Target, a bacterial cytidine deaminase: MKKNYFSELETLLDNSSAPYSGFNVASVVVCKDGRVFKGVNVESAAYPTTICAERNAIFTAVAEGISKGDIQEVHIGARNADKQLVTAQPCGSCRQVIAEQSLNDCIVYSYQSETEYSENTIATLLPFAFLGEEL

Starting minibinder, 93 residues: GKMKYVVVIEEFKGYDIDTEAYVFDTFEEAKEFLDERFKDYIVLPIEKPSHGLAVADYLVFNKNKRFIADAYILKIDEERVEEYLAGAKIVYR

The two are predicted to dock like this:
């Protein structure tokens, strides 16, 4: 882990748009060149069209010119509907996007607090990742 | 209001995602449906999922170990089911 992003995640959680669940998620994506991109979950009234914080950050990174393989770390912070910090792991769609855009070479950090966080490689989180090279 | 348990299946079909939703009265009924629907698939649970309304979330792989769907169970107020799942094919069970 190049840097602890808990304080940045905690501030970013205030920008989460989760009117339907009250479950706030923030993500900080760290690229190999040192650039950092931020995202929050944006819930939709057509709930399956909701965009998770991790995809929000990665999509921003790609729009800013980040190439496949340049994403190194994904940091995640969350608050439940009672405003309590909780550990949250990426959904399946976010795991696919993280795997593909990092070429399966990324570490995911999910924070409960400044000192309590999990560390998982994306390869562990999404076994048998399909990177699109077989199409 | 009355809570419903909705199985949402986001299936990756080529370059598109096909979304279906199945509405149940209880978590147990929703889980039984999901288990039967994917009995011939590899299903891995996501611990502590980041889907805010999701009470369960699963990675679904076919027998050739290809990731083919994200399947999850939402807990939704009955009066909001149609609103929240607009654009999905909704099946009431």
């Amino acid at each position: 882990m190049k840097k602890n992003y808990f304080s940045e995640l905690e501030t970013l959680l205030d920008n989460s748009s989760a009117p339907y669940s009250g479950f706030n998620v923030a993500s900080v994506v760290v690229c190999k060149d040192g650039r950092v991109f931020k995202g929050v979950n944006v819930e939709s009234a057509a709930y399956p069209t909701t965009i998770c914080a991790e995809r929000n950050a990665i999509f921003t990174a790609v729009a800013e010119g980040i190439s496949k393989g340049d994403i190194q770390e994904v940091h995640i912070g969350a608050r439940n509907a009672d405003k309590q910090l909780v550990t949250a792991q990426p959904c399946g769609s976010c795991r696919q996007v993280i795997a593909e855009q990092s070429l399966n070479d990324c570490i995911v950090y999910s924070y409960q607090s400044e000192t309590e966080y999990s560390e998982n490689t994306i390869a562990t989180l999404l076994p048998f990742a399909f990177l699109g090279e077989e199409l | 209001g009355k809570m419903k348990y909705v199985v949402v299946i986001e299936e990756f079909k080529g370059y598109d995602i096909d979304t279906e939703a199945y509405v149940f009265d209880t978590f147990e009924e929703a889980k039984e449906f999901l288990d039967e629907r994917f009995k011939d698939y590899i299903v891995l649970p996501i611990e502590k999922p980041s889907h805010g309304l999701a009470v369960a979330d699963y990675l679904v792989f076919n027998k050739n170990k290809r990731f083919i769907a994200d399947a999850y169970i939402l807990k939704i107020d009955e009066e909001r089911v149609e609103e929240y799942l607009a654009g999905a094919k909704i099946v009431y069970r």

The site was built largely from target loops and helices. Y20, S21, Y47 and P48 formed one patch, the stretch from T87 to Q96 another, and L126, P127, F128 and F130 a mostly nonpolar third. The binder met them chiefly with its strands and a loop spanning positions 46 to 53. All structures and outcomes here were computed, and none was measured in an assay. Each round modified the incumbent, the best design up to that point.

## Round 1: position 59

The first change was L to M at position 59, in the binder's fourth strand, where leucine lay against target L126. The design ranked better and became the incumbent.

M59 rested on target G92 and R95, while binder D70 gained hydrogen bonds to target S93. Methionine's longer, unbranched chain probably reached this helix more easily, outweighing contacts lost around target L126 and P127.

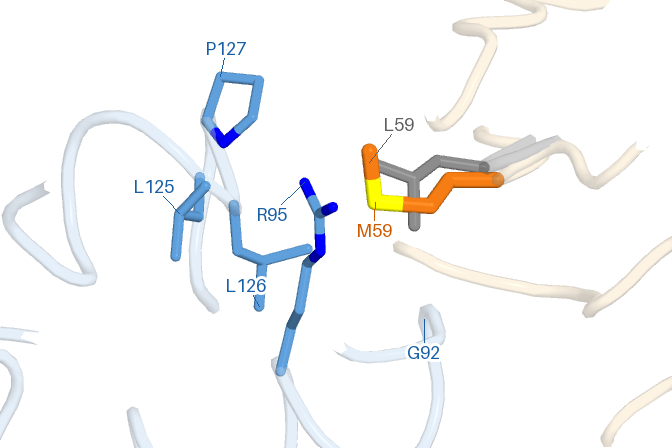
L to M at position 59 near target G92, R95 and L126, with the old side chain gray, the new one orange and target residues blue. Each close-up shows one of several predicted models, with close polar atoms joined by dashes; some don't hold up in repeat predictions, and the text doesn't count them.

## Round 2: positions 47, 48 and 85

The changes were E to D at position 47, K to E at 48 and L to E at 85, all in loops. E47 grazed target Q89, K48 touched target T87 and paired its backbone with Q89, and L85 covered target P48. The set was predicted to diminish binding and was dropped.

E48 hydrogen-bonded to target Q89, but the backbone pairing disappeared, and neither D47 nor E85 held a steady contact. Lost pairing and lost nonpolar cover were both plausible costs.

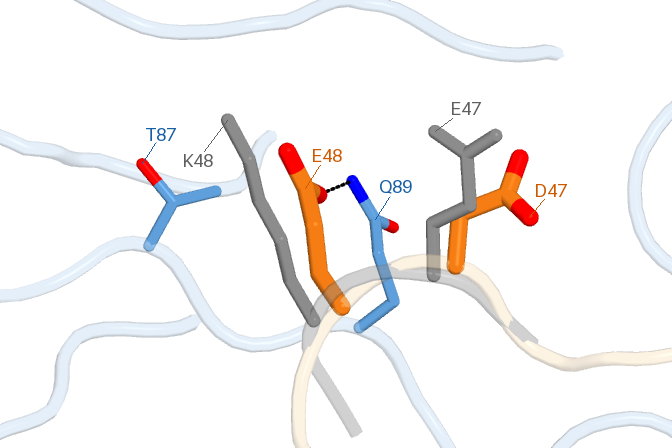
K to E at position 48 and E to D at 47, beside target T87 and Q89.

## Round 3: positions 10, 47 and 61

This round combined E to N at position 10, E to I at 47 and F to Y at 61. The glutamates only brushed target P48 and Q89, respectively, while F61 lay against target L126 and F128. The design ranked worse, so the incumbent stayed.

N10 had no stable partner, and I47 remained marginal. Y61 hydrogen-bonded to the backbone of target P127 but left L126 and F128, possibly a poor exchange on a nonpolar patch.

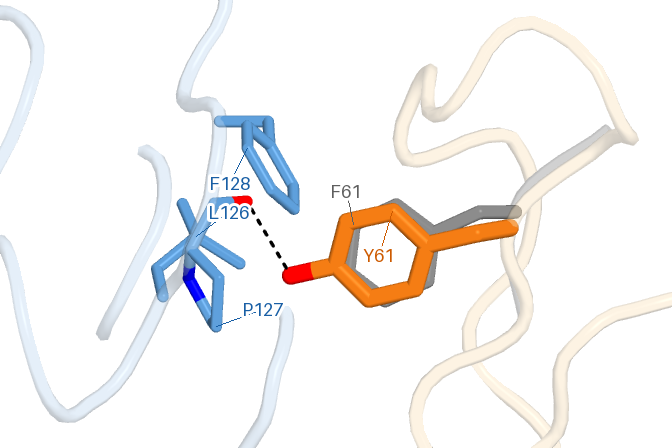
F to Y at position 61, with target L126, P127 and F128.

## Round 4: positions 48, 51 and 84

Here the changes were K to H at position 48, H to D at 51 and Y to L at 84. K48 met target T87 and Q89, and H51 touched target C91. Y84, in the second helix, touched target Y20 and paired its backbone with target Y47. Together they were predicted to boost binding, and all were carried forward.

H48 kept the backbone pairing while packing across target T87, A88 and Q89. D51 hydrogen-bonded to target Y47, and L84 stayed on target Y20. Fuller packing or the new polar contact may have helped, but no change was tested alone.

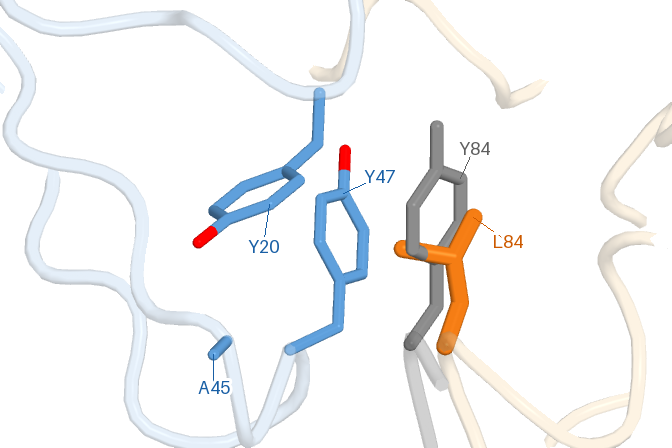
Y to L at position 84, near target Y20, A45 and Y47.

## Round 5: positions 52, 57 and 67

The next design had G to A at position 52, D to S at 57 and F to A at 67. G52 skimmed target S21 and F23, D57 skimmed target C91, and F67 pressed on target G92 and Q96. By the model, it was far less likely to bind, and it was discarded.

No reliable complex emerged. Removing the ring at 67 could have left a gap, though losing a flexible loop glycine could also have mattered.

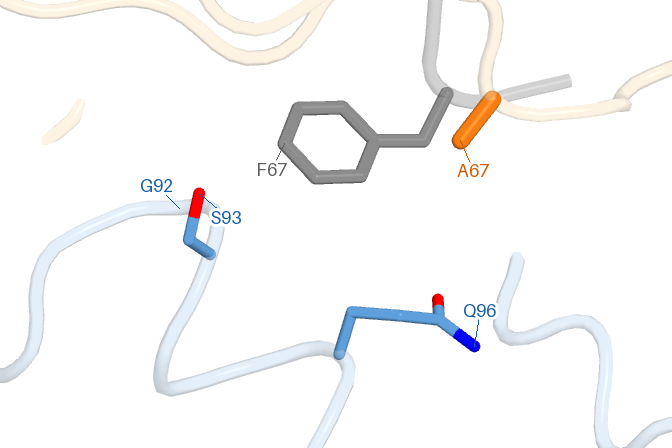
F to A at position 67, with target G92, S93 and Q96.

## Round 6: position 46

The change was I to D at position 46, where the loop isoleucine sat against target C91 and R95. It was predicted to be very harmful and was not kept.

The model could not place the binder with confidence. Despite the nearby arginine, this position apparently needed nonpolar bulk more than an opposite charge.

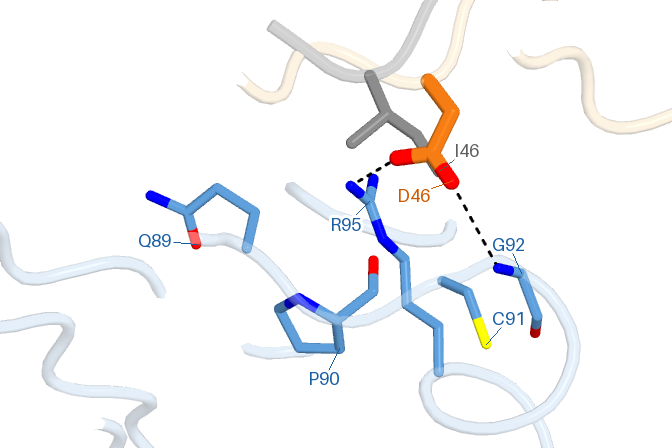
I to D at position 46, beside target C91 and R95.

## Round 7: position 46

The same contact with target C91 and R95 was probed by I to S at position 46. This design ranked far worse, leaving the incumbent in place.

S46 hydrogen-bonded to target R95 through its backbone, but the packing vanished, and binder D51 lost target Y47. Since serine is neutral, missing hydrophobic bulk offered a better explanation for both rounds than charge alone.

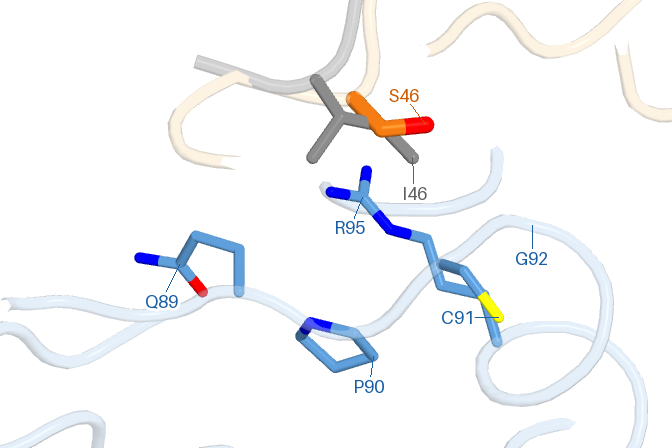
I to S at position 46, beside target C91 and R95.

## Round 8: position 70

In the fifth strand, the change was D to L at position 70, where aspartate hydrogen-bonded to target S93. It was predicted to be harmless but no improvement, so D70 stayed.

L70 leaned on target G92, and binder F67 and L74 picked up target L126 and Y47, respectively. The added packing may have offset the lost hydrogen bond.

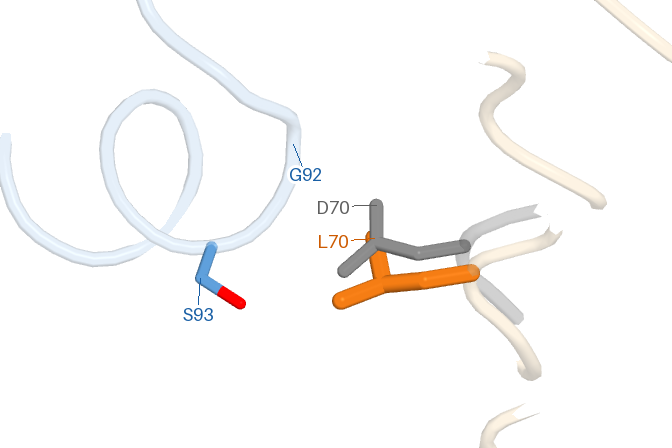
D to L at position 70, with target G92 and S93.

## Round 9: position 59

The change was M to D at position 59, whose methionine rested on target G92 and R95. It was expected to hurt badly and was rejected.

D59 made only glancing contacts, and binder D70 lost its bond to target S93. A short, charged side chain presumably could not fill the space that leucine or methionine had occupied.

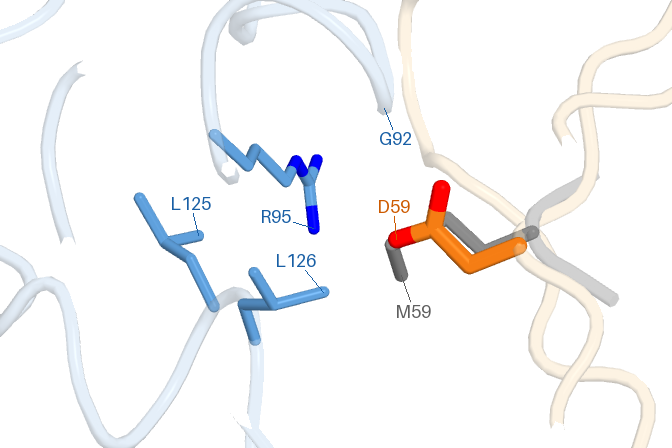
M to D at position 59, among target G92, R95, L125 and L126.

## Round 10: position 12

In the first strand, the change was F to W at position 12, where the ring scarcely reached target S93. The ranking was essentially unchanged, and F12 was retained.

Tryptophan was just as peripheral, so its extra surface probably went unused.

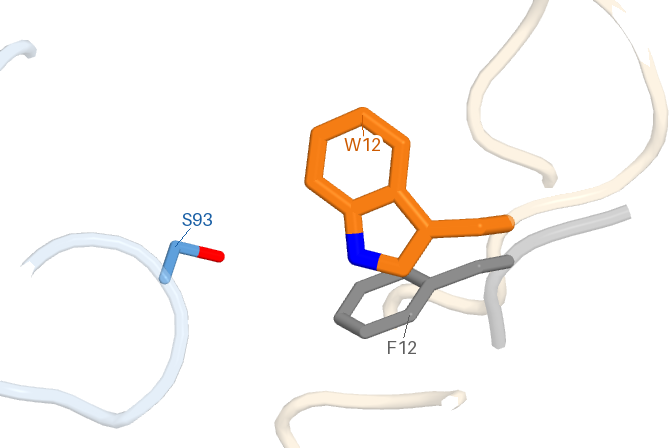
F to W at position 12, near target S93.

## Round 11: position 57

The change was D to L at position 57, a fourth-strand site in faint contact with target C91. The model rated this design more likely to bind, making it the incumbent.

L57 settled against target C91, and binder T19, F61 and F67 gained contacts, although H48 lost some. Leucine likely suited the fairly nonpolar cysteine better than a carboxylate, which is costly to strip of water.

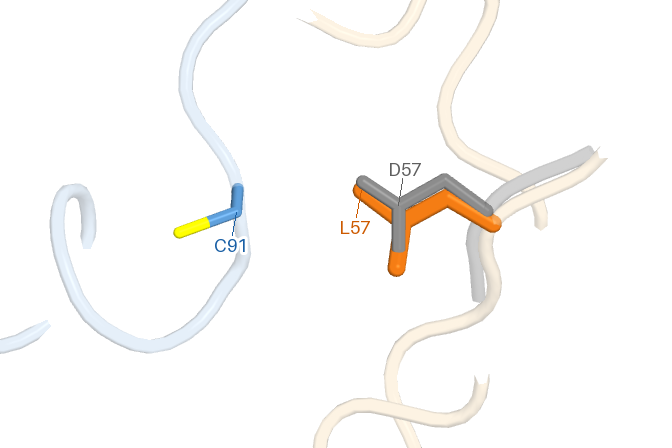
D to L at position 57, beside target C91.

## Round 12: positions 12, 46 and 70

This design carried F to G at position 12, I to Y at 46 and D to R at 70. F12 grazed target S93, I46 lay on target C91 and R95, and D70 now hydrogen-bonded to target S93 and the backbone of G92 and S93. It ranked much worse and was set aside.

No dependable binding arrangement was found. Crowding by tyrosine, the reversed charge or a strand weakened by glycine could each have been responsible.

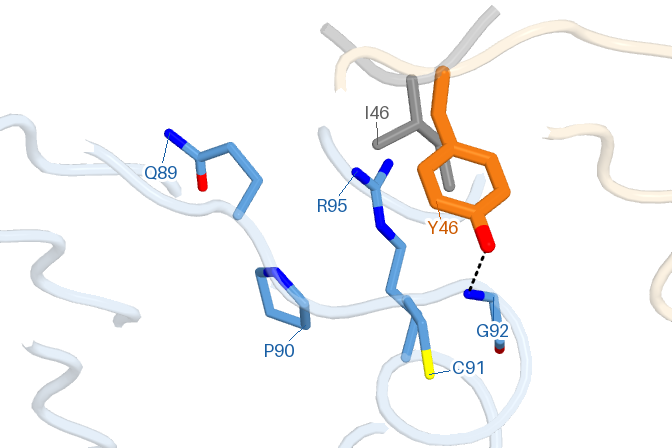
I to Y at position 46, with target C91, G92 and R95.

## Round 13: positions 10, 47 and 67

The changes were E to V at position 10, E to N at 47 and F to Y at 67. The glutamates were still marginal, whereas F67 touched target G92, S93, Q96 and L126. The combination was predicted to diminish binding sharply, and none of it was kept.

V10 and N47 made little or no contact. Y67 hydrogen-bonded to the backbone of target G92 and S93, while binder D70 lost its hold on G92. The hydroxyl may have competed with the aspartate, though it was not tested separately.

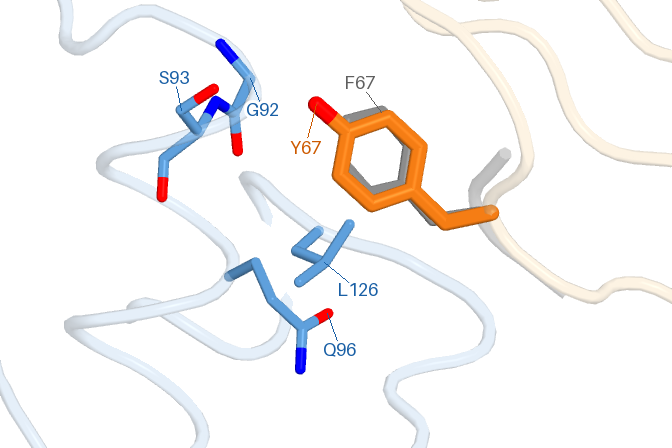
F to Y at position 67, among target G92, S93, Q96 and L126.

## Round 14: position 85

The change was L to F at position 85, where leucine covered target P48. It was predicted to be neutral, and the incumbent stood.

F85 covered the same proline, suggesting that either nonpolar side chain sufficed.

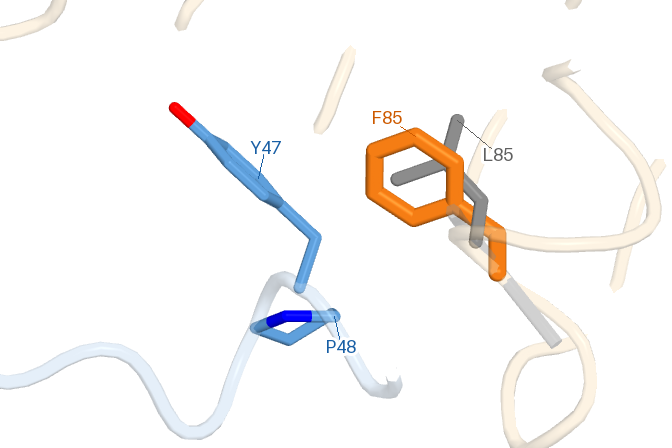
L to F at position 85, near target Y47 and P48.

## Round 15: position 70

D to L at position 70 was tried again, now with L57 present and D70 bonded to both target G92 and S93. This time the design ranked far worse and was dropped.

The model gave no trustworthy complex. The aspartate's fuller hydrogen bonding may have made it harder to replace than in round 8. A change tolerated in one design need not transfer to another.

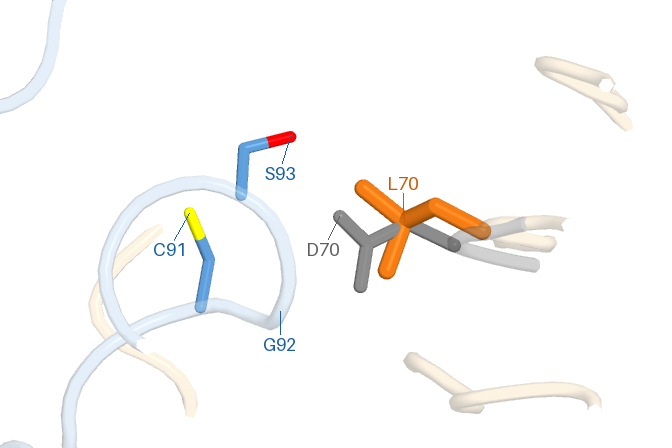
D to L at position 70, with target C91, G92 and S93.

## Round 16: positions 43, 53 and 74

The changes were V to T at position 43, L to Y at 53 and L to M at 74. Only L53, in the loop, had steady partners, target S21 and Y47. The set was expected to help and formed the new incumbent.

Y53 kept those contacts, reached target Y20 and hydrogen-bonded to its backbone. T43 stayed off the target, and M74 just brushed target Y47. Tyrosine was thus the likeliest contributor, although its effect was not isolated.

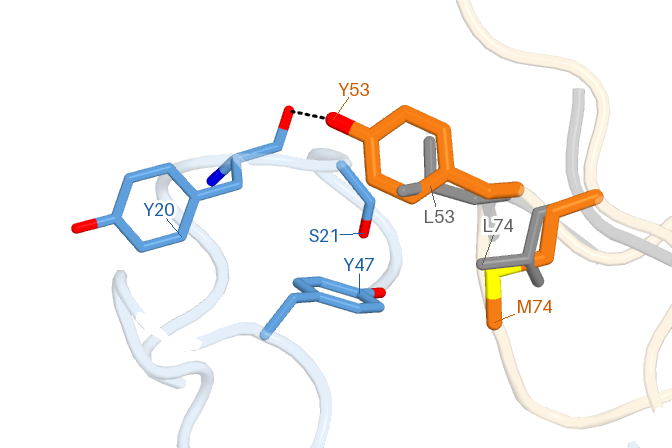
L to Y at position 53 and L to M at 74, near target Y20, S21 and Y47.

## Round 17: positions 53, 65 and 66

This round combined Y to L at position 53, K to G at 65 and R to Y at 66. Y53 held target Y20, S21 and Y47, and K65 lay along target F128. R66 touched target F130 and formed a salt bridge with target E134. The design ranked worse and was not adopted.

L53 lost target Y20, G65 hardly reached F128, and Y66 kept F130 without the salt bridge. Any of these losses could have contributed.

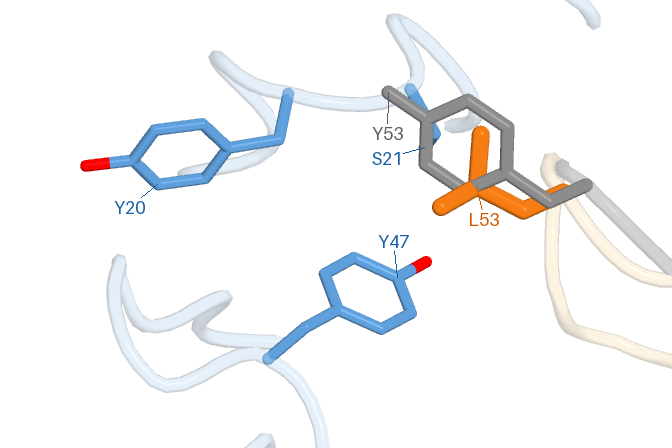
Y to L at position 53, with target Y20, S21 and Y47.

## What the target wants

The best design came from round 16 and accumulated the changes of rounds 1, 4, 11 and 16. It ranked far better than the start, with a confidently modelled interface.

Its sequence: GKMKYVVVIEEFKGYDIDTEAYVFDTFEEAKEFLDERFKDYITLPIEHPSDGYAVALYMVFNKNKRFIADAYIMKIDEERVEELLAGAKIVYR

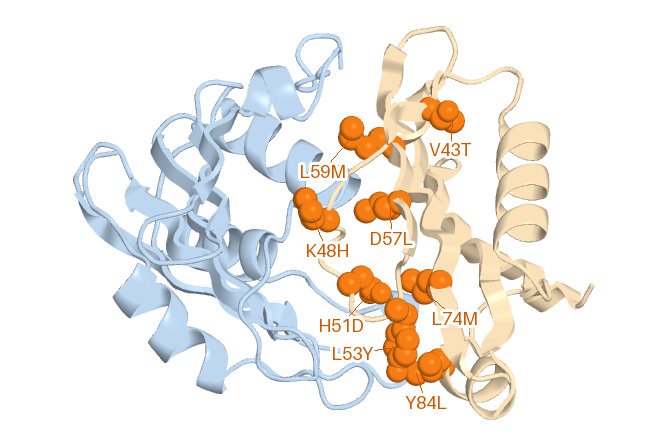
The final complex, with the target pale blue, the binder pale orange and side chains that differ from the start as orange spheres.

The predictions most clearly favored nonpolar side chains around target C91, G92 and R95: isoleucine at binder position 46, leucine at 57 and methionine at 59. Beside them, aspartate at 70 supplied hydrogen bonds to target G92 and S93.

Evidence from combined changes was weaker. It favored phenylalanine at 61 and 67, histidine at 48 with its backbone paired to target Q89, and aspartate at 51, tyrosine at 53 and leucine at 84 around target Y20 and Y47. It also supported keeping lysine at 65 and arginine at 66, facing target F128, F130 and E134. Leucine or phenylalanine at 85 served equally against target P48.

The predictions argued against small polar residues at 46, aspartate at 57 or 59, and replacing D70 once L57 was present. Designs that traded nonpolar packing for a new hydrogen bond generally ranked worse.